# Helix and strand contacts in a minibinder against an oomycete protein

A phenylalanine near the end of the target's chain marked one end of the binding site, which ran back along a strand into a patch rich in leucine and phenylalanine. The target was a U2A'/phosphoprotein 32 family A C-terminal domain-containing protein from Oomycota, possibly just one domain of it.

Target sequence: MADGSSSSMDDGAQAQPQRQSLPLTADVVMDRAGVYDLLAMKELVLRDEELTELEPSCAQSLASLEILSLSHNRLSSLENFQHFGNLIEVSLAFRFCS

Starting minibinder, 72 residues: PSDLVEELEAQLEQLERFMMEIMRRRRRNGGKYRRKLRVDLEIDEAEIEDEETRRRAREYLRRFKERLERAQ

Here is the predicted structure of the unmutated complex.
Amino acid sequence: MADGSSSSMDDGAQAQPQRQSLPLTADVVMDRAGVYDLLAMKELVLRDEELTELEPSCAQSLASLEILSLSHNRLSSLENFQHFGNLIEVSLAFRFCS
Amino acid sequence: PSDLVEELEAQLEQLERFMMEIMRRRRRNGGKYRRKLRVDLEIDEAEIEDEETRRRAREYLRRFKERLERAQ
Repeated sequence: MADGSSSSMDDGAQAQPQRQSLPLTADVVMDRAGVYDLLAMKELVLRDEELTELEPSCAQSLASLEILSLSHNRLSSLENFQHFGNLIEVSLAFRFCS
Repeated sequence: PSDLVEELEAQLEQLERFMMEIMRRRRRNGGKYRRKLRVDLEIDEAEIEDEETRRRAREYLRRFKERLERAQ
């Protein structure tokens, strides 16, 4: 039983149950930025949060945002960015899957 | 070979449309006090195995950034 033996099928617990989808939500913003009023927020910097997408309700709540940095994340889509109407600065990192 | 450059092109064209609309709204609201939209984009090239594809992606990203700058 030296190699190739897959008789041990208990890798599930150690198989890294990490989910690839980690959306940016209003709750995440309030928790990480320490603010309560997202409609008044002008600047949001969330680095190294492994975010993969933006929830539409979150984007709509951040309608006044002027500075958005999601650098060092894992974004694969720009869906819902159309809700940001006041941006003056955007920093993004894209991940492309083959 | 992979169609990653085509996928990148499609995503960046979509981003360009969003940014142009944002800049248009800013001009209507801000009038003559234009501030340039600063856009920083990164691509994880480590997942692109083909050297030609990496070169094309860098070149497209460079040209895209130039187009945004010219539009402002």

The binder's first helix lay against the target's Leu78, Phe81 and Phe96, while its strand paired with the target's backbone from Ile88 to Phe94. Each round altered the best binder so far, called the template. All structures and effects described here were computed, and none was measured.

## 1. Leu8→Glu and Arg26→Gln

Together, Leu8→Glu and Arg26→Gln in the first helix were predicted to be neutral. Glu8 met the target's Phe96 as leucine had. Arg26 had only grazed the target's Leu87 and Ile88, whereas glutamine hydrogen-bonded to the Leu87 backbone. The starting design remained the template.

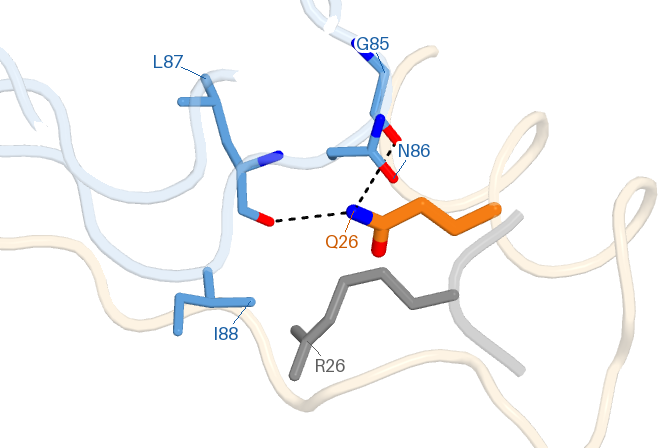
Arg26→Gln beside target Gly85 to Ile88, with the old side chain gray, the new one orange and the target's residues blue. Throughout, dashed lines are the polar contacts of just the one model drawn; the text follows the consensus of the predictions, so the two can differ.

## 2. Ile43→Phe

Ile43→Phe, in the binder's strand, left predicted binding about the same. Isoleucine had rested against the target's Phe96, and the larger ring also reached Phe94. The extra aromatic contact brought no evident benefit and was not kept.

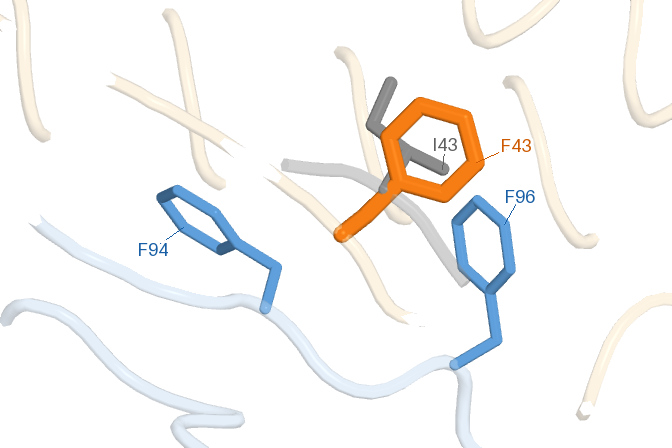
Ile43→Phe with target Phe94 and Phe96.

## 3. Gln14→Glu

With Gln14→Glu in the first helix, predicted binding was far stronger, and this design became the template. Glutamine had lacked a steady partner, but glutamate lay against the target's Leu78. The pose also shifted, giving binder Leu12, Leu15 and Ile22 new contacts with target Phe96, Phe94 and Ile88, respectively.

The strand pairing, or register, moved along by two residues: binder Asp40 now bonded to the backbone of target Leu92 and Phe94 instead of Val90 and Leu92. This rearrangement probably mattered more than a charged residue touching a leucine, though the contacts did not reveal its cause.

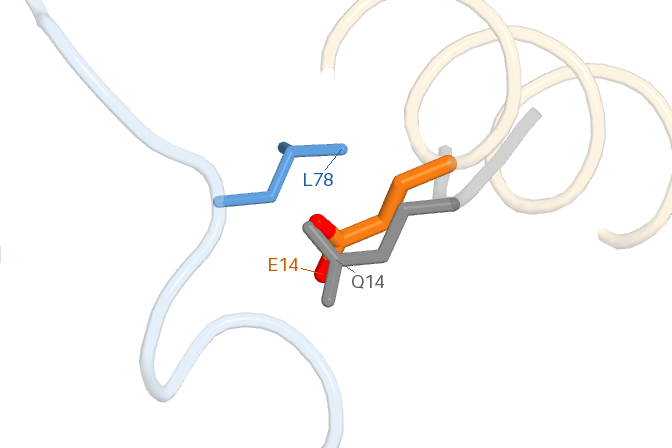
Gln14→Glu with target Leu78.

## 4. Asp40→His

The strand substitution Asp40→His ranked far worse and was discarded. Aspartate had sat against the target's Ala93. Histidine instead hydrogen-bonded to target Glu89, touched Ser91 and paired with Val90 and Leu92, as in the starting register. The shift also took binder Leu12 off target Phe96, suggesting that a new local bond could not repay the wider disruption.

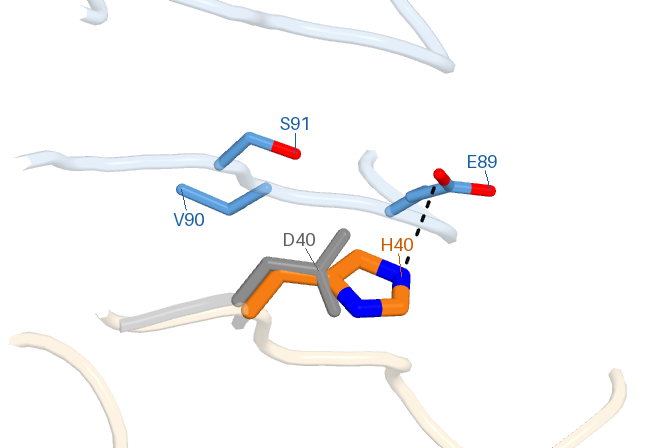
Asp40→His with target Glu89, Val90 and Ser91, the old binder laid onto the new pose.

## 5. Arg38→Gln

Arg38→Gln was predicted to be neutral, so the template stood. Both strand residues touched the target's Ser91 and made backbone hydrogen bonds with Val90 and Leu92. Such bonds need no particular side-chain charge, which may explain the tolerance.

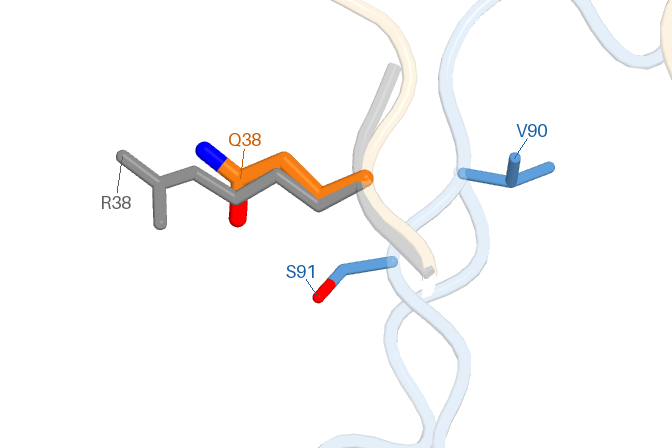
Arg38→Gln with target Val90 and Ser91.

## 6. Ile22→Phe

Predicted binding was weaker with Ile22→Phe, and isoleucine stayed. The ring met the same target residues, Leu87, Ile88 and Val90, but its helix neighbors lost contacts: Met19 with target Val90, and Arg25 with Asn86 and Leu87. Extra bulk may have crowded them away.

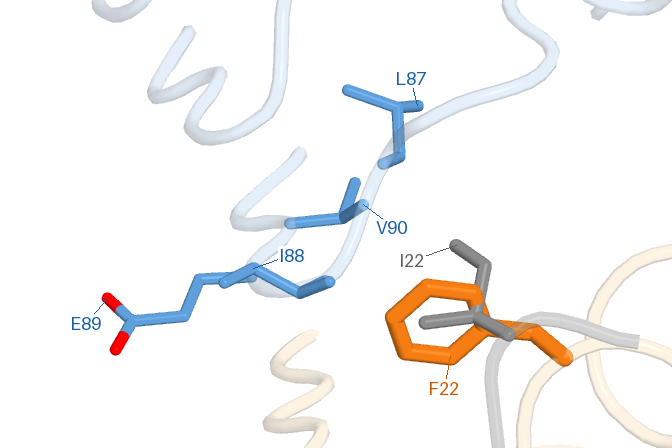
Ile22→Phe with target Leu87 to Val90.

## 7. Phe18→Ile

Phe18→Ile, also in the first helix, was computed to be strongly unfavorable and was dropped. Phenylalanine had spanned the target's Leu78, Phe81 and Leu87. Isoleucine no longer reached Leu87, and the pose shifted. The broad ring seemed better suited to this hydrophobic patch.

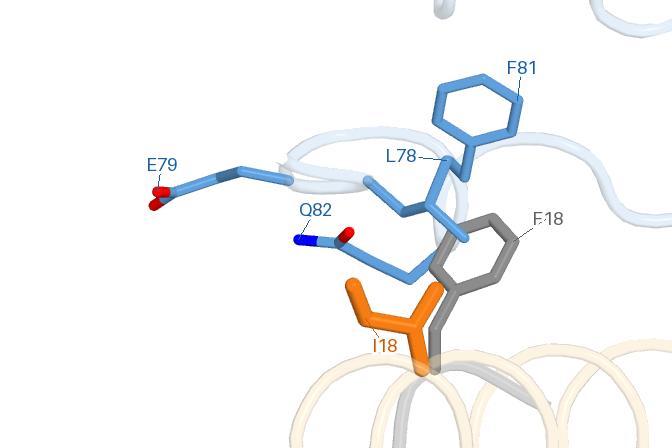
Phe18→Ile with target Leu78, Glu79, Phe81 and Gln82, the old binder laid onto the new pose.

## 8. Asp40→His and Glu42→Gly

Combining Asp40→His with Glu42→Gly ranked far worse, leaving the template unchanged. Both strand positions slipped back: His40 paired with the target's Val90 and Leu92, and Gly42 with Leu92 and Phe94, where glutamate had paired with Phe94 and Phe96. Histidine alone had already caused such a slip, so glycine's share was unclear.

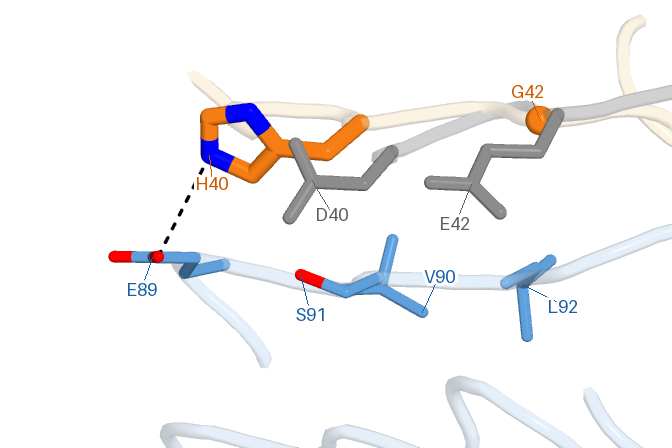
Asp40→His and Glu42→Gly with target Glu89 to Leu92, the old binder laid onto the new pose.

## 9. Gln11→Leu and Glu47→Asp

Gln11→Leu with Glu47→Asp made predicted binding much weaker, and neither was kept. In the helix, leucine could not make glutamine's hydrogen bond to the backbone of target Ser76, and it touched Phe94 instead of Phe96. In the loop, Asp47 traded a faint contact with target Arg19 for a salt bridge to Arg95. The pose shifted, pulling binder Phe18 off target Leu78, but neither substitution could be singled out.

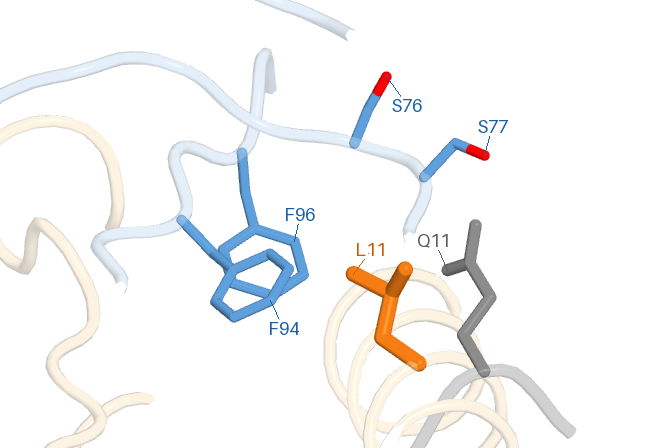
Gln11→Leu with target Ser76, Ser77, Phe94 and Phe96.

## 10. Glu42→Gly

Alone, Glu42→Gly was predicted to be strongly deleterious and was set aside. Its backbone partners slipped from the target's Phe94 and Phe96 to Leu92 and Phe94, and binder Gln11 and Leu12 lost Phe96. Glycine is flexible and a poor strand former, which may have loosened the register in this template.

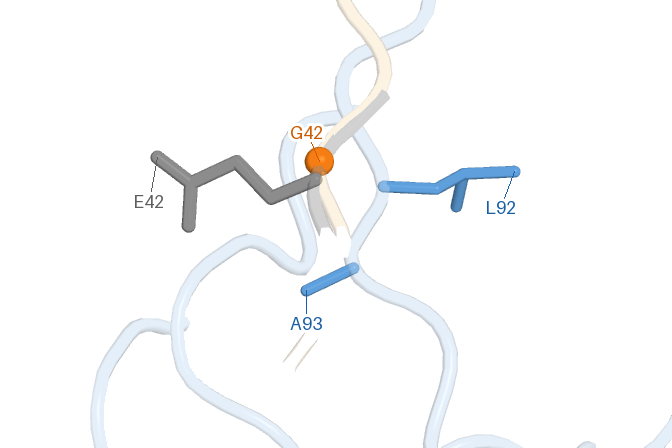
Glu42→Gly with target Leu92 and Ala93, the old binder laid onto the new pose.

## 11. Leu8→His and Asp40→His

Leu8→His plus Asp40→His ranked far below the template, which was retained. His8 kept leucine's contact with the target's Phe96 and added Cys97. His40 again paired with target Val90 and Leu92, and that slip may have been enough to explain the decline.

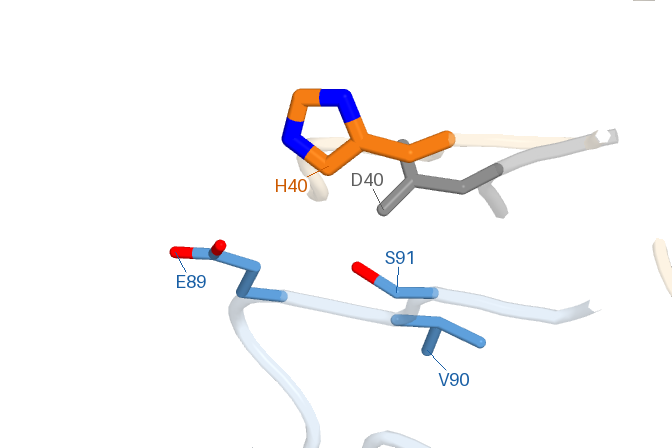
Asp40→His with target Glu89, Val90 and Ser91, the old binder laid onto the new pose.

## 12. Asp40→His and Ala57→Met

Asp40→His with Ala57→Met was computed to be highly unfavorable, and both were discarded. Methionine reached the target's Phe96 from the second helix, where alanine had made no steady contact. However, His40 took the earlier register, and binder Leu12 and Leu15 lost target Phe96 and Phe94, respectively.

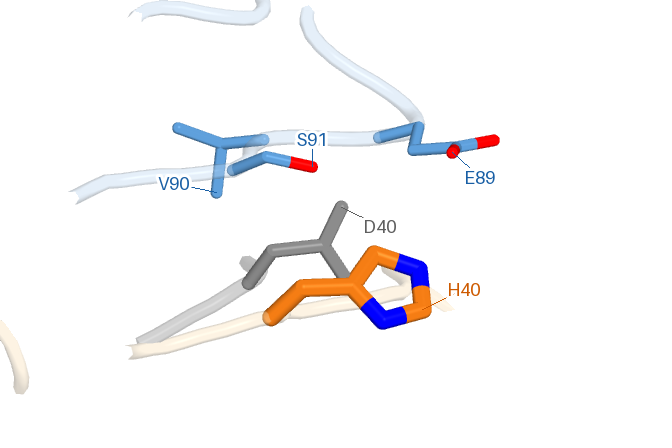
Asp40→His beside target Glu89 to Ser91, the old binder laid onto the new pose.

## 13. Ile43→Val and Glu47→Arg

Ile43→Val and Glu47→Arg together ranked better and gave the new template. Ile43 had only brushed the target's Phe96, whereas the smaller valine settled against Cys97. Binder Arg35 and Asp44 gained contacts with target Glu89 and Ser98, respectively. Arg47 sat near the target's Arg19, a normally repulsive pairing, so simple charge matching did not explain the gain, and neither substitution could take sole credit.

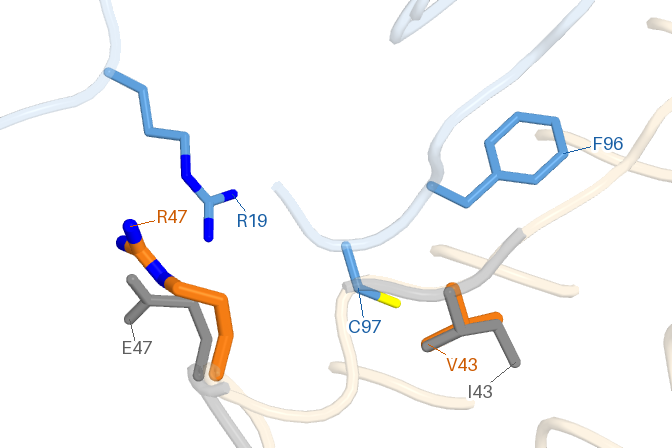
Glu47→Arg and Ile43→Val with target Arg19, Phe96 and Cys97.

## 14. Arg47→Asp

Predicted binding became much weaker with Arg47→Asp, so arginine stayed. Aspartate left the target's Arg19 and only skimmed Arg95, Phe96 and Cys97, while binder Glu42 lost contact with Arg95. This loop position evidently mattered, perhaps through its effect on the adjoining strand.

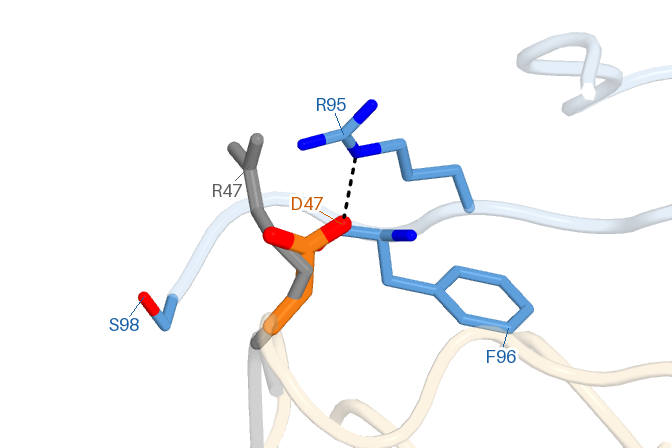
Arg47→Asp with target Arg95, Phe96 and Ser98, the old binder laid onto the new pose.

## 15. Glu42→Gly

On this template, Glu42→Gly was predicted to be neutral and was not carried forward. Glycine gave up glutamate's salt bridge to the target's Arg95 but kept the backbone bonds with Phe94 and Phe96. The contrast with round 10 suggested that the register mattered more than the side chain, and that this template held it more securely.

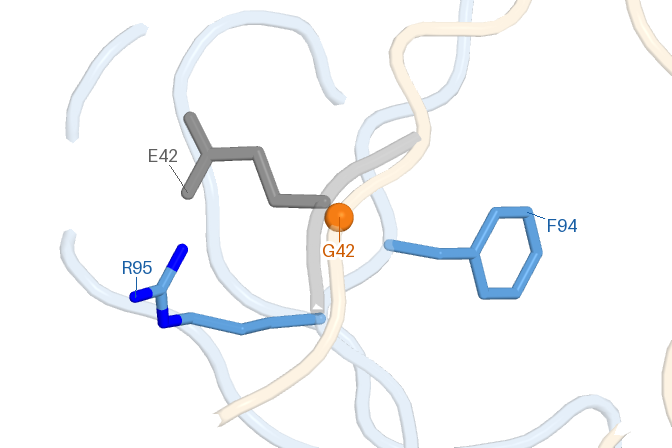
Glu42→Gly with target Phe94 and Arg95.

## 16. Val43→Phe and Arg47→Asp

Val43→Phe with Arg47→Asp ranked far worse and was dropped. Phe43 exchanged valine's contact with the target's Cys97 for Phe94 and Phe96, and Asp47 moved from Arg19 to the fringe of Arg95 and Phe96. Aspartate alone had been very costly, so the ring could not be blamed, though it offered no rescue.

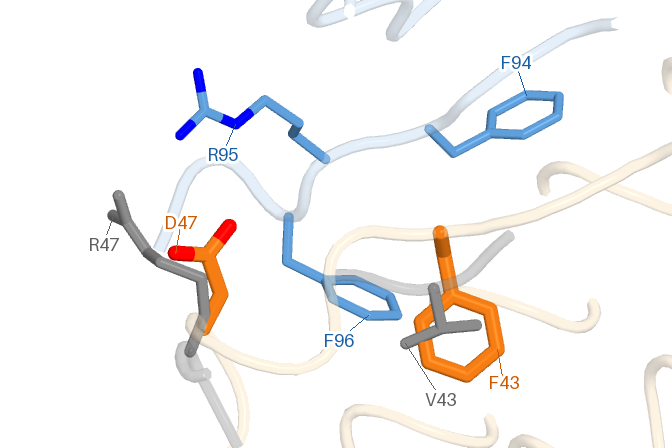
Val43→Phe and Arg47→Asp with target Phe94 to Phe96, the old binder laid onto the new pose.

## 17. Asp40→His

Asp40→His was predicted to be strongly deleterious here too, and aspartate remained. The backbone pairing retreated from the target's Leu92 and Phe94 to Val90 and Leu92. Binder Gln11 and Leu12 lost target Phe96, and Glu14 lost Leu78, again suggesting that strand register and helix placement were linked.

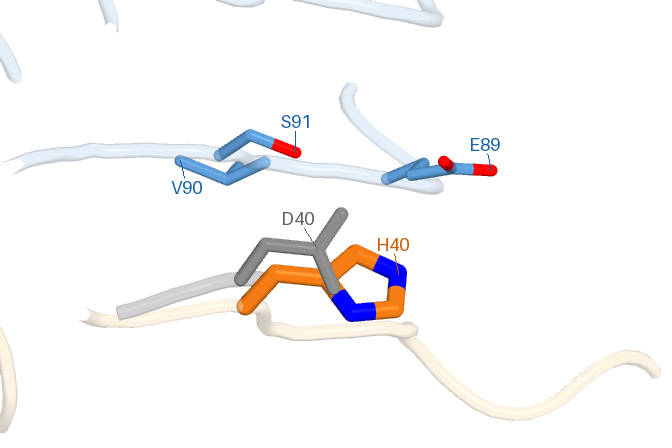
Asp40→His near target Glu89, Val90 and Ser91, the old binder laid onto the new pose.

## 18. Leu8→His and Leu15→Val

Leu8→His with Leu15→Val gave far weaker predicted binding, and the template stood. His8 still met the target's Phe96 and added a hydrogen bond to the Cys97 backbone. Val15 kept leucine's target partners, Leu78 and Phe94, but binder Phe18 lost Leu87 and Val43 lost Cys97. Valine is shorter and less suited to helices, a plausible cost that this pair could not isolate.

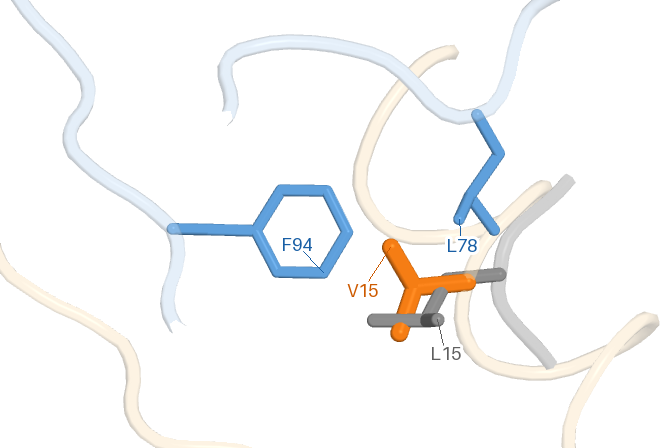
Leu15→Val with target Leu78 and Phe94.

## What the predictions favor

The best design came from round 13 and carried Gln14→Glu, Ile43→Val and Glu47→Arg. It ranked far better than the start, with a confidently predicted interface.

Final sequence: PSDLVEELEAQLEELERFMMEIMRRRRRNGGKYRRKLRVDLEVDEARIEDEETRRRAREYLRRFKERLERAQ

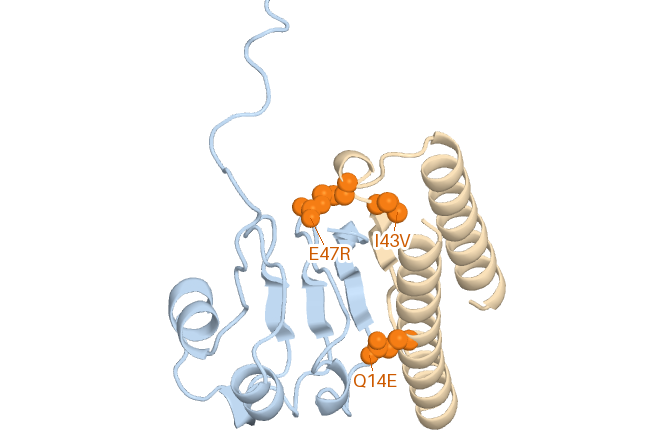
The final complex, with the target pale blue, the binder pale orange and side chains that differ from the start as orange spheres.

The predictions favor a strand whose positions 38, 40 and 42 pair with the target's backbone from Val90 to Phe96, the register that arrived with binder Glu14. Aspartate suited position 40, while position 38 accepted arginine or glutamine. Glutamate was the safer choice at 42, since glycine's effect depended on the template. Val43 and Arg47 were favored as a pair.

On the helix, the predictions favor an aromatic ring at 18 against target Leu78, Phe81 and Leu87, and a moderately sized hydrophobic residue such as isoleucine at 22. Leucines at 12 and 15 covered target Phe96 and Phe94, and Gln11 bonded to the Ser76 backbone, although none of these was tested alone.

The predictions argue against histidine at 40, aspartate at 47, isoleucine at 18 and phenylalanine at 22, and more broadly against gaining a local contact at the expense of the strand's register.